The target is a tail assembly chaperone E/41/14-like protein from Hyphomicrobiales, possibly a single domain of it.

Target sequence: MSDTVTVALSKPITHEGKTVSELVFNEATVGDACLADSVKGETSKILAILSGMSGQPMPLLMKLSFPDFNKVVDATVPLMGELQQQSDGSMP

Starting antibody Fv, numbered sequentially along each chain: VH: QVQLKESGPGLVAPSQSLSITCTVSGFSVTDHNFHWVRQPPGKGLEWLGMMFETGTLYYNSALKSRLSISKDNSKSQVFLKMNSLQTDDTAMYYCASYNYYNPGGIRYWGQGTSVTVSS VL: DIVMTQSPSSLAMSVGQKVTMNCKSSQSGLLVFLLRYLFAWYQQKPGQSPKLLIYFASTRDSGVPDRFIGSGSGTDFTLTISSVEAEDLADYFCQQRLSYPLTFGGGTKVEIK

Folding the sequences together gives this model.
Amino acid sequence: MSDTVTVALSKPITHEGKTVSELVFNEATVGDACLADSVKGETSKILAILSGMSGQPMPLLMKLSFPDFNKVVDATVPLMGELQQQSDGSMP
Amino acid sequence: QVQLKESGPGLVAPSQSLSITCTVSGFSVTDHNFHWVRQPPGKGLEWLGMMFETGTLYYNSALKSRLSISKDNSKSQVFLKMNSLQTDDTAMYYCASYNYYNPGGIRYWGQGTSVTVSS
Amino acid sequence: DIVMTQSPSSLAMSVGQKVTMNCKSSQSGLLVFLLRYLFAWYQQKPGQSPKLLIYFASTRDSGVPDRFIGSGSGTDFTLTISSVEAEDLADYFCQQRLSYPLTFGGGTKVEIK
Repeated sequence: MSDTVTVALSKPITHEGKTVSELVFNEATVGDACLADSVKGETSKILAILSGMSGQPMPLLMKLSFPDFNKVVDATVPLMGELQQQSDGSMP
Repeated sequence: QVQLKESGPGLVAPSQSLSITCTVSGFSVTDHNFHWVRQPPGKGLEWLGMMFETGTLYYNSALKSRLSISKDNSKSQVFLKMNSLQTDDTAMYYCASYNYYNPGGIRYWGQGTSVTVSS
Repeated sequence: DIVMTQSPSSLAMSVGQKVTMNCKSSQSGLLVFLLRYLFAWYQQKPGQSPKLLIYFASTRDSGVPDRFIGSGSGTDFTLTISSVEAEDLADYFCQQRLSYPLTFGGGTKVEIK
């Protein structure tokens, strides 16, 4: 079983007729990090990574309330650990 | 009304094990993430580990071989066990928590329980 | 492990003076920009448990007076007490939650002279 995290939303989000009340995130990949390289702005970069990890489109995730966005970020940090270990290639 | 209350042994001999119970009231343990944090006398705070609401565990890697975190949902209790104690494990031990409805930081803290490791 | 370096380690101020303390993270790499969202300040008064003061680097927790001002981004963060009060005697700790293990700064002790 791959590690996943499920986050229940306090305010369901809707985009193009699809309503979501929970999000499921997989471990972040290098591909997910590359999505962040193609966007500008800190919030957009975070959403791009989360989009890759959840398989949800960025426009849907842009509908998150700030409390739910913060909840998602908090809950998904453990799934991003490998990306942080690639800081400068001299990690112990 | 939310309370976290640590209960521990106080004094422990070197090489022995520590068991601390965190008793939770005012909210459900199944809805919260729990952290264990210690503070040596006059020193800063050291994170020991956490348990997500789902039961998923993360430990401080420097201490992982000696740590075990568990919970009993029916008793509203979260537990810390630490093996092979030495004098530098002397500290105040805190349980702490937050839930996803109030994210951003660790908002609920117990009063702590003092543990002294001395022969 | 990510080191959170606080400065100064201690300071003494008269009531009404501005207090400034800093926290610098050794965090680096692709996700360092997230640190702002996973950065908090805690206050610990003598004999008490830590109390969440500021989260998301700059958002005051409920009940925290507006004299407490958090700022910063990247790896450099600042806590300012715009006009210090006698009750602000405490140790202040920064914390990162971006990289496991979670780590706290070594603390800044604020004394009132």

Every structure and outcome here is computed, and none has been confirmed by experiment.

## Trial 1: Light-chain 30, 31 and 97

We begin with light-chain Leu30 to Arg, Leu31 to Tyr and Arg97 to His. In CDR-L1, Leu30 grazes target Ala33, Leu83 and Gln86, while Leu31 rests against target Met80, Leu83 and Gln84. Arg97, in CDR-L3, forms a salt bridge with target Asp74.

Were the binder to take on these edits, the predicted result would be weaker binding. No reliable pose emerges, so we cannot single out a cause. The starting design remains the baseline.

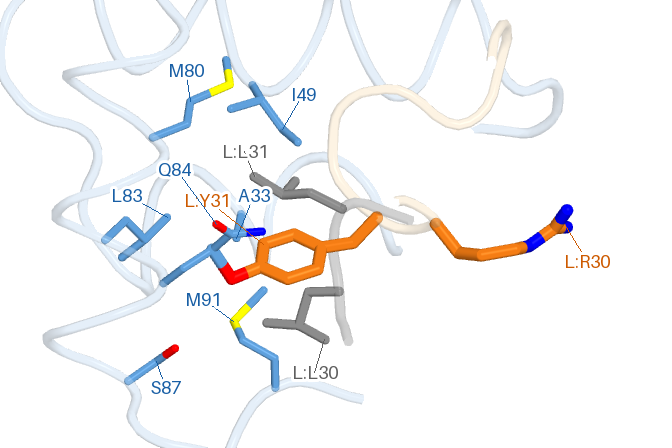
Light-chain Leu30 to Arg and Leu31 to Tyr near target Met80, Leu83 and Gln84, with old side chains gray, new ones orange and target residues blue. Throughout, dashed lines are the polar contacts of just the one model drawn; the text goes by what most predictions agree on, which may be fewer bonds.

## Trial 2: Heavy-chain 106, light-chain 30 and 37

Next come heavy-chain Ile106 to Leu, light-chain Leu30 to Phe and light-chain Tyr37 to Gln. Ile106 has no lasting target contact, and Leu30 only light ones. Tyr37 hydrogen-bonds to target Thr43 and leans on Ile46 and Phe69.

This variant is predicted to engage the target less strongly than the baseline. Its placement is uncertain, though Gln may cover that hydrophobic pair poorly.

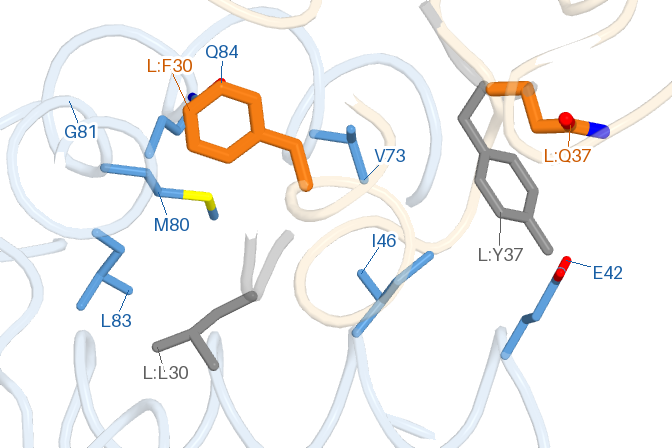
Light-chain Leu30 to Phe and Tyr37 to Gln, laid onto the baseline pose near target Ile46, Val73 and Leu83.

## Trial 3: Light-chain 97

Light-chain Arg97 to Leu, by itself, replaces the partner of target Asp74.

As a result, predicted affinity decreases. There is no dependable pose, but losing a positive charge beside that carboxylate is a plausible reason.

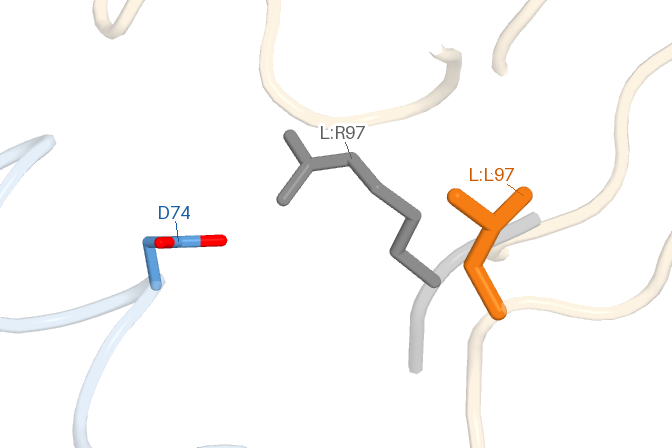
Light-chain Arg97 to Leu beside target Asp74.

## Trial 4: Heavy-chain 98

Heavy-chain Tyr98 to His changes a CDR-H3 residue that just brushes target Asp74.

The variant is expected to be less able to bind, and it finds no convincing pose. Perhaps the shorter His cannot place a polar group where tyrosine does.

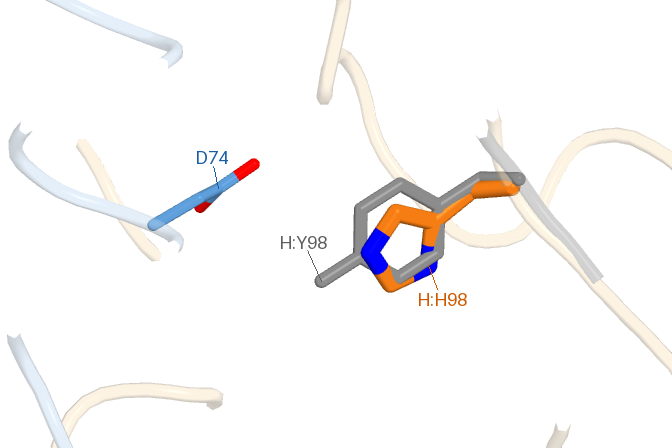
Heavy-chain Tyr98 to His, laid onto the baseline pose beside target Asp74.

## Trial 5: Heavy-chain 101, light-chain 99

Now we pair heavy-chain Tyr101 to Gly with light-chain Ser99 to Lys. The old residues make faint contact with target Ser10 and Gln84, respectively.

With these edits, the modelled binder appears to bind less tightly. Its pose is unresolved, and such faint contacts explain little. Glycine could be loosening CDR-H3.

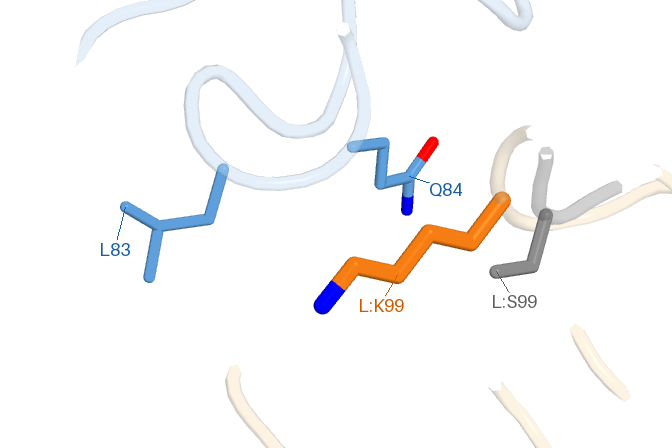
Light-chain Ser99 to Lys near target Leu83 and Gln84.

## Trial 6: Heavy-chain 98, light-chain 33

Here we have heavy-chain Tyr98 to Phe, at the edge of target Asp74, and light-chain Phe33 to Trp. Phe33 lies against the target helix bearing Lys45, Ile46 and Ile49.

The predicted result is a loss of binding, with no trustworthy pose. Either the missing hydroxyl or the larger ring could be responsible.

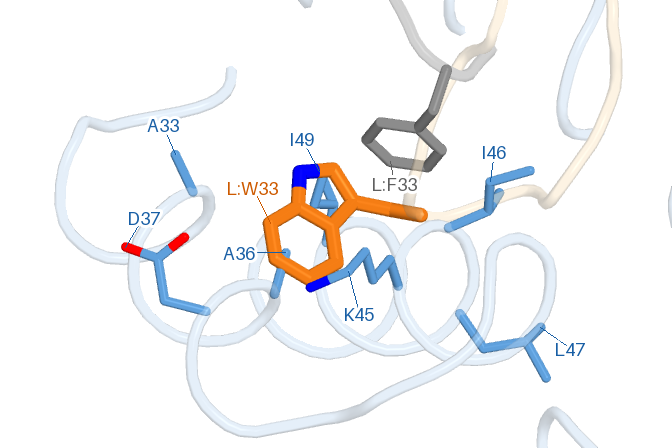
Light-chain Phe33 to Trp, laid onto the baseline pose near target Lys45, Ile46 and Ile49.

## Trial 7: Heavy-chain 98

Heavy-chain Tyr98 to Leu puts an aliphatic side chain where tyrosine skims target Asp74.

This variant is computed to engage the target less strongly, again without a settled pose. His, Phe and Leu all lack tyrosine's hydroxyl, which suggests that it matters.

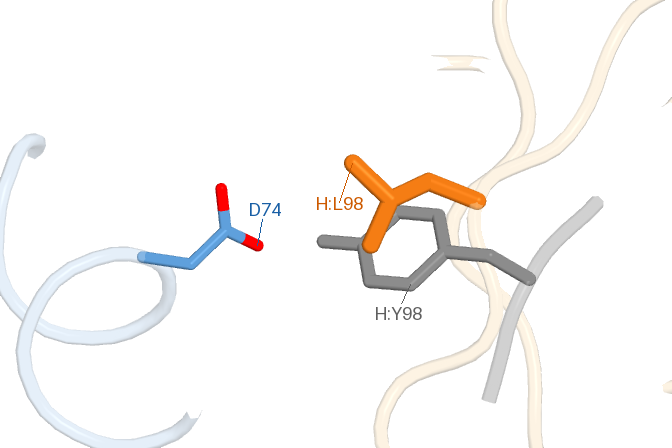
Heavy-chain Tyr98 to Leu beside target Asp74.

## Trial 8: Heavy-chain 52, light-chain 33

Heavy-chain Phe52 to Tyr comes with light-chain Phe33 to Trp. Phe52, in CDR-H2, sits against target Ala75 and Pro78, and Phe33 against target Lys45, Ile46 and Ile49.

Predicted affinity falls, and the pose is indeterminate. Both Trp33 variants fare worse, hinting at crowding, but each carries a second edit.

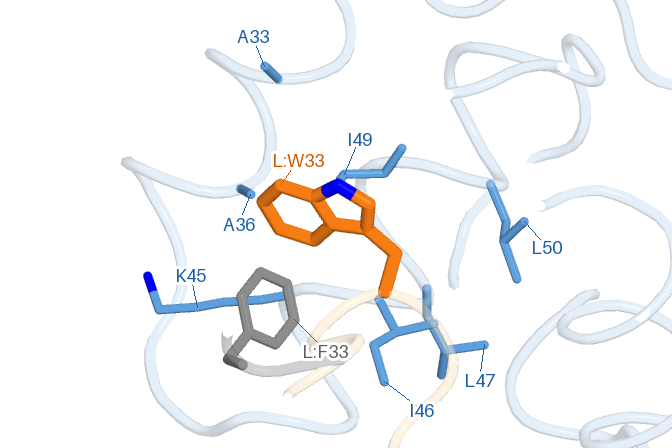
Light-chain Phe33 to Trp, laid onto the baseline pose near target Ala33, Ile46 and Ile49.

## Trial 9: Heavy-chain 103, light-chain 37

Consider heavy-chain Pro103 to Gln with light-chain Tyr37 to Asp. Pro103 rests on target Asn70, while Tyr37 reaches target Thr43, Ile46 and Phe69.

These edits are expected to leave the binder less able to bind. With no firm pose, we can only infer that Gln relaxes the loop, or that Asp is too short and repels target Glu42.

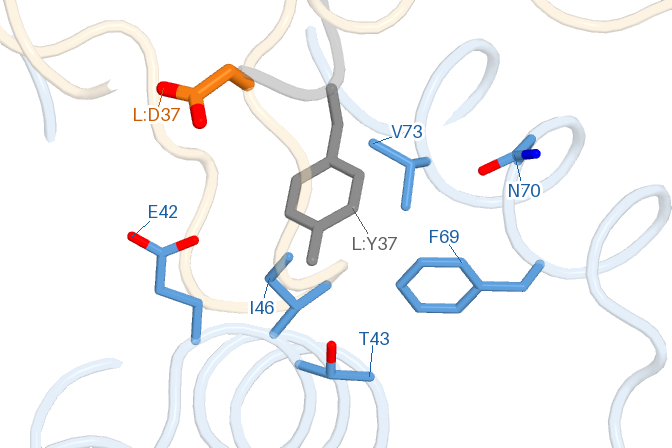
Light-chain Tyr37 to Asp, laid onto the baseline pose near target Glu42, Ile46 and Phe69.

## Trial 10: Heavy-chain 54 and 101

Take heavy-chain Thr54 to Ser and Tyr101 to Glu. Thr54 makes no consistent target contact, and Tyr101 grazes target Ser10.

With this pair, the binder is predicted to bind more tightly, and it becomes the baseline. Ser54 stays out of contact, while Glu101 settles against target Pro67. Light-chain Tyr37 gains a hydrogen bond to target Asn70 and contact with Val73, though light-chain Leu98 loses its backbone hydrogen bond to target Gln84. Better seating along this helix may explain the gain, but neither edit is tested alone.

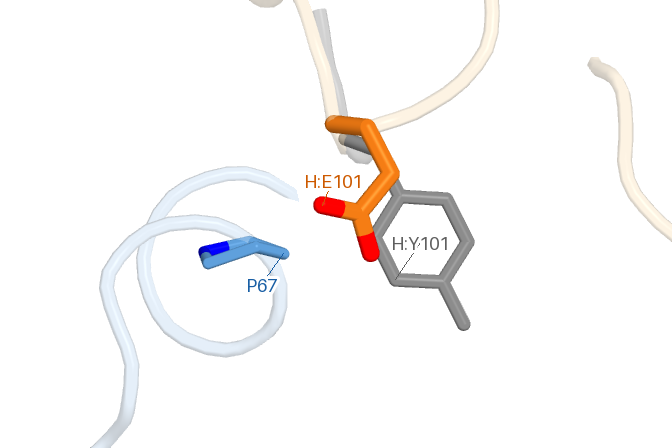
Heavy-chain Tyr101 to Glu beside target Pro67, with the old binder laid onto the new pose.

## Trial 11: Light-chain 38, 56 and 99

The edits are light-chain Leu38 to Ile, Phe56 to His and Ser99 to Asp. Leu38 presses on target Val73, while Phe56 and Ser99 lightly touch target Asn70 and Val77, respectively.

The predicted result is a large loss of binding. The pose shifts: Ile38 only skims target Val77, His56 has no stable contact, and Asp99 meets target Gln84. Light-chain Tyr37 gains a hydrogen bond to target Glu42 but abandons Phe69, Asn70 and Val73, which probably accounts for much of the cost.

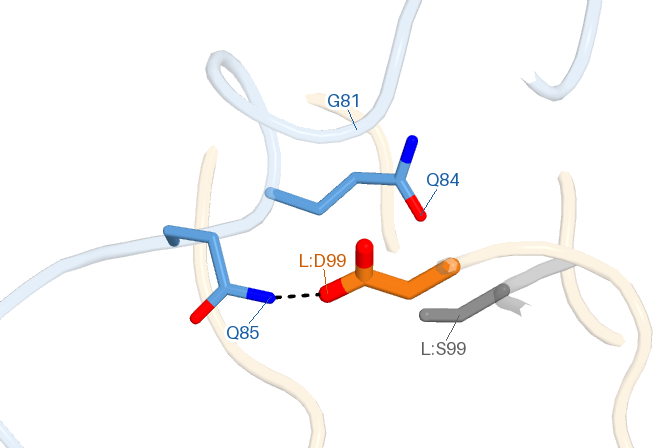
Light-chain Ser99 to Asp near target Gly81, Gln84 and Gln85.

## Trial 12: Light-chain 37, 97 and 102

We turn to light-chain Tyr37 to Arg, Arg97 to Lys and Leu102 to His. Tyr37 contacts target Ile46, Phe69 and Val73 and hydrogen-bonds to Asn70. Arg97 pairs with target Asp74, and Leu102 has no regular contact.

This variant is predicted to engage the target more strongly, and becomes the baseline. Arg37 keeps the Phe69 contact and Asn70 bond, presumably because it combines length with hydrogen-bond donors. Lys97 only brushes target Asp74 and Val77, so the salt bridge is dispensable here, although the retained charge may matter. His102 stays out of contact.

Hydrogen bonds form from the heavy-chain Tyr100 backbone to target Asn70, and from the light-chain Leu98 backbone and Ser99 to target Gln84. These may outweigh lost contacts with target Pro67, Val73 and Val77, but no single edit can take the credit.

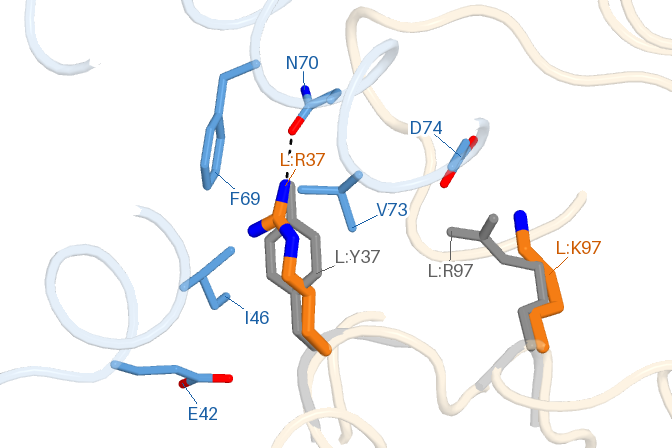
Light-chain Tyr37 to Arg and Arg97 to Lys near target Phe69, Asn70 and Asp74.

## Trial 13: Light-chain 30

Light-chain Leu30 to Phe returns on its own. Leu30 now rests on target Ala33 and shares a backbone hydrogen bond with target Leu83.

Predicted affinity roughly holds, and the baseline keeps Leu. Phe contacts target Ala33, Ile49 and Leu83, and light-chain Phe33 gains target Ile46. However, backbone hydrogen bonds to target Asn70, Leu83 and Gln84 disappear, so the changes seem to cancel.

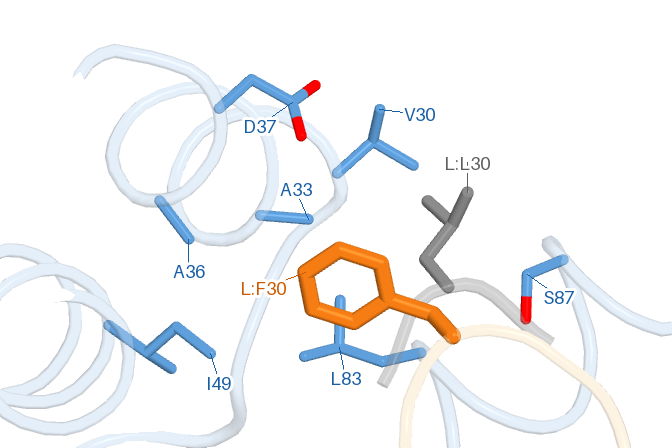
Light-chain Leu30 to Phe among target Ala33, Ile49 and Leu83.

## Trial 14: Heavy-chain 102

Heavy-chain Asn102 to Glu alters a CDR-H3 residue with no persistent target contact.

The variant is expected to be better able to bind, and becomes the baseline. Glu102 makes no lasting contact either, but neighboring Glu101 regains target Pro67. The effect is probably indirect, through loop shape or charge.

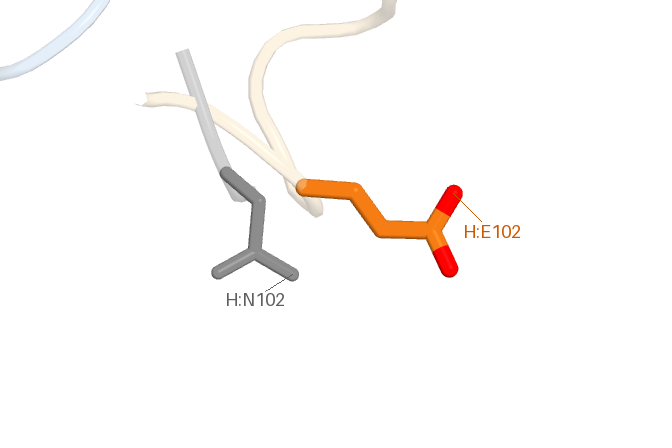
Heavy-chain Asn102 to Glu, with no target residue close enough to draw.

## Trial 15: Light-chain 100

Light-chain Tyr100 to Trp enlarges the CDR-L3 ring that lies against target Pro78.

With this edit, the modelled binder appears to bind far less tightly. Trp still meets Pro78, but the pose moves. Light-chain Leu30 loses target Val30 and Ala33, and light-chain Leu31 also loses Ala33. The extra bulk likely levers CDR-L1 away from that patch.

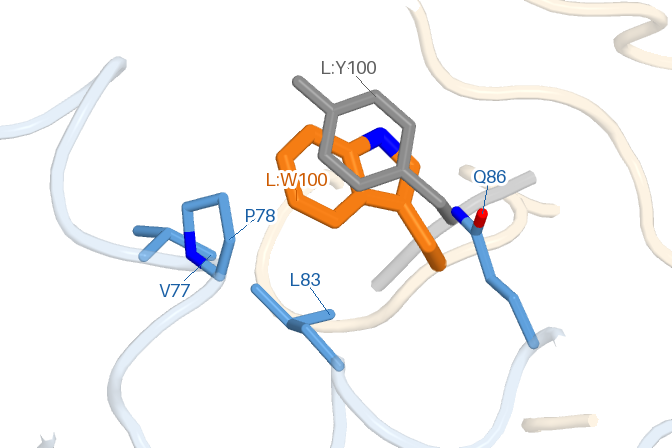
Light-chain Tyr100 to Trp near target Val77 and Pro78.

## Trial 16: Heavy-chain 33

Heavy-chain Asn33 to His changes a CDR-H1 residue in faint contact with target Asp74.

The predicted result is essentially no change in binding, so the baseline stands. His touches Asp74 just as lightly, but the pose shifts. Heavy-chain Phe52 trades target Asp74 and Ala75 for Pro78, and the salt bridge to target Lys71 passes from heavy-chain Glu53 to Glu101. These exchanges apparently balance.

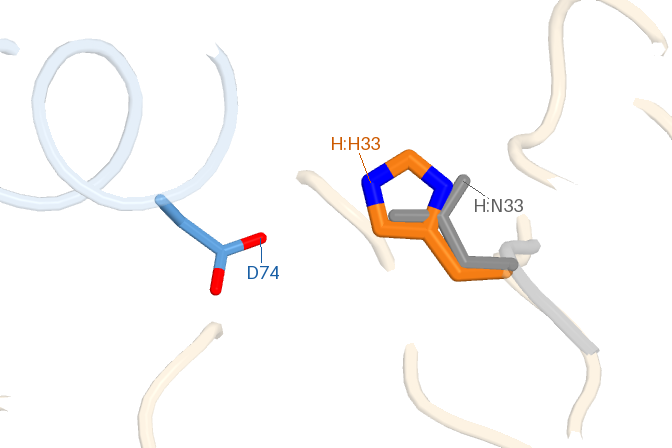
Heavy-chain Asn33 to His beside target Asp74, with the old binder laid onto the new pose.

## What the target wants

The best design comes from trial 14. It carries heavy-chain Ser54, Glu101 and Glu102, and light-chain Arg37, Lys97 and His102. Its predicted binding is far better than the starting design's, with moderate confidence in the interface.

Final sequence: VH: QVQLKESGPGLVAPSQSLSITCTVSGFSVTDHNFHWVRQPPGKGLEWLGMMFESGTLYYNSALKSRLSISKDNSKSQVFLKMNSLQTDDTAMYYCASYNYEEPGGIRYWGQGTSVTVSS VL: DIVMTQSPSSLAMSVGQKVTMNCKSSQSGLLVFLLRRLFAWYQQKPGQSPKLLIYFASTRDSGVPDRFIGSGSGTDFTLTISSVEAEDLADYFCQQKLSYPHTFGGGTKVEIK

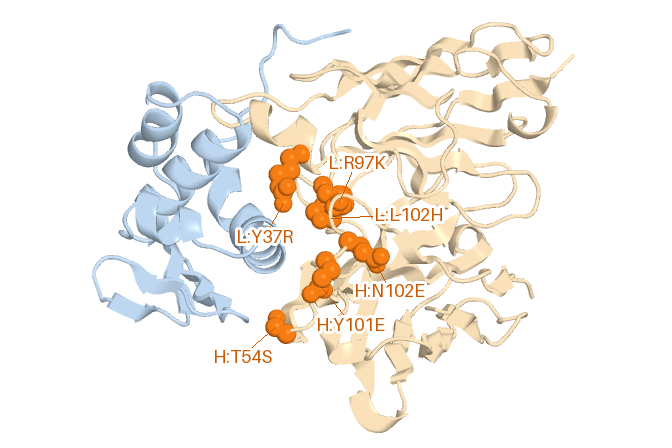
The final complex, with the target pale blue, the binder pale orange and side chains that differ from the start shown as orange spheres.

On the light chain, the predictions favor hydrophobic residues at 30, 31, 33 and 34, covering target Val30, Ala33, Ile46, Ile49, Met80 and Leu83. Arg36 pairs with target Glu42, and a long hydrogen-bond donor at 37 reaches target Phe69 and Asn70. Ser28 and Ser99 hydrogen-bond to the target's tail from Gln84 to Ser87. Tyr suits position 100, against target Pro78, and a positive residue appears to suit 97.

On the heavy chain, they favor Tyr98, now hydrogen-bonded to target Asp74, and glutamates at 101 and 102. Tyr100 and Pro103 lie along target Asn70, Phe52 and Tyr58 cover target Ala75 and Pro78, and Glu53 pairs with target Lys71.

The predictions argue against replacing heavy-chain Tyr98, or putting Leu at light-chain 97 or Trp at light-chain 100. Less certainly, since they come only in combinations, they also disfavor Trp at light-chain 33 and Gln or Asp at light-chain 37.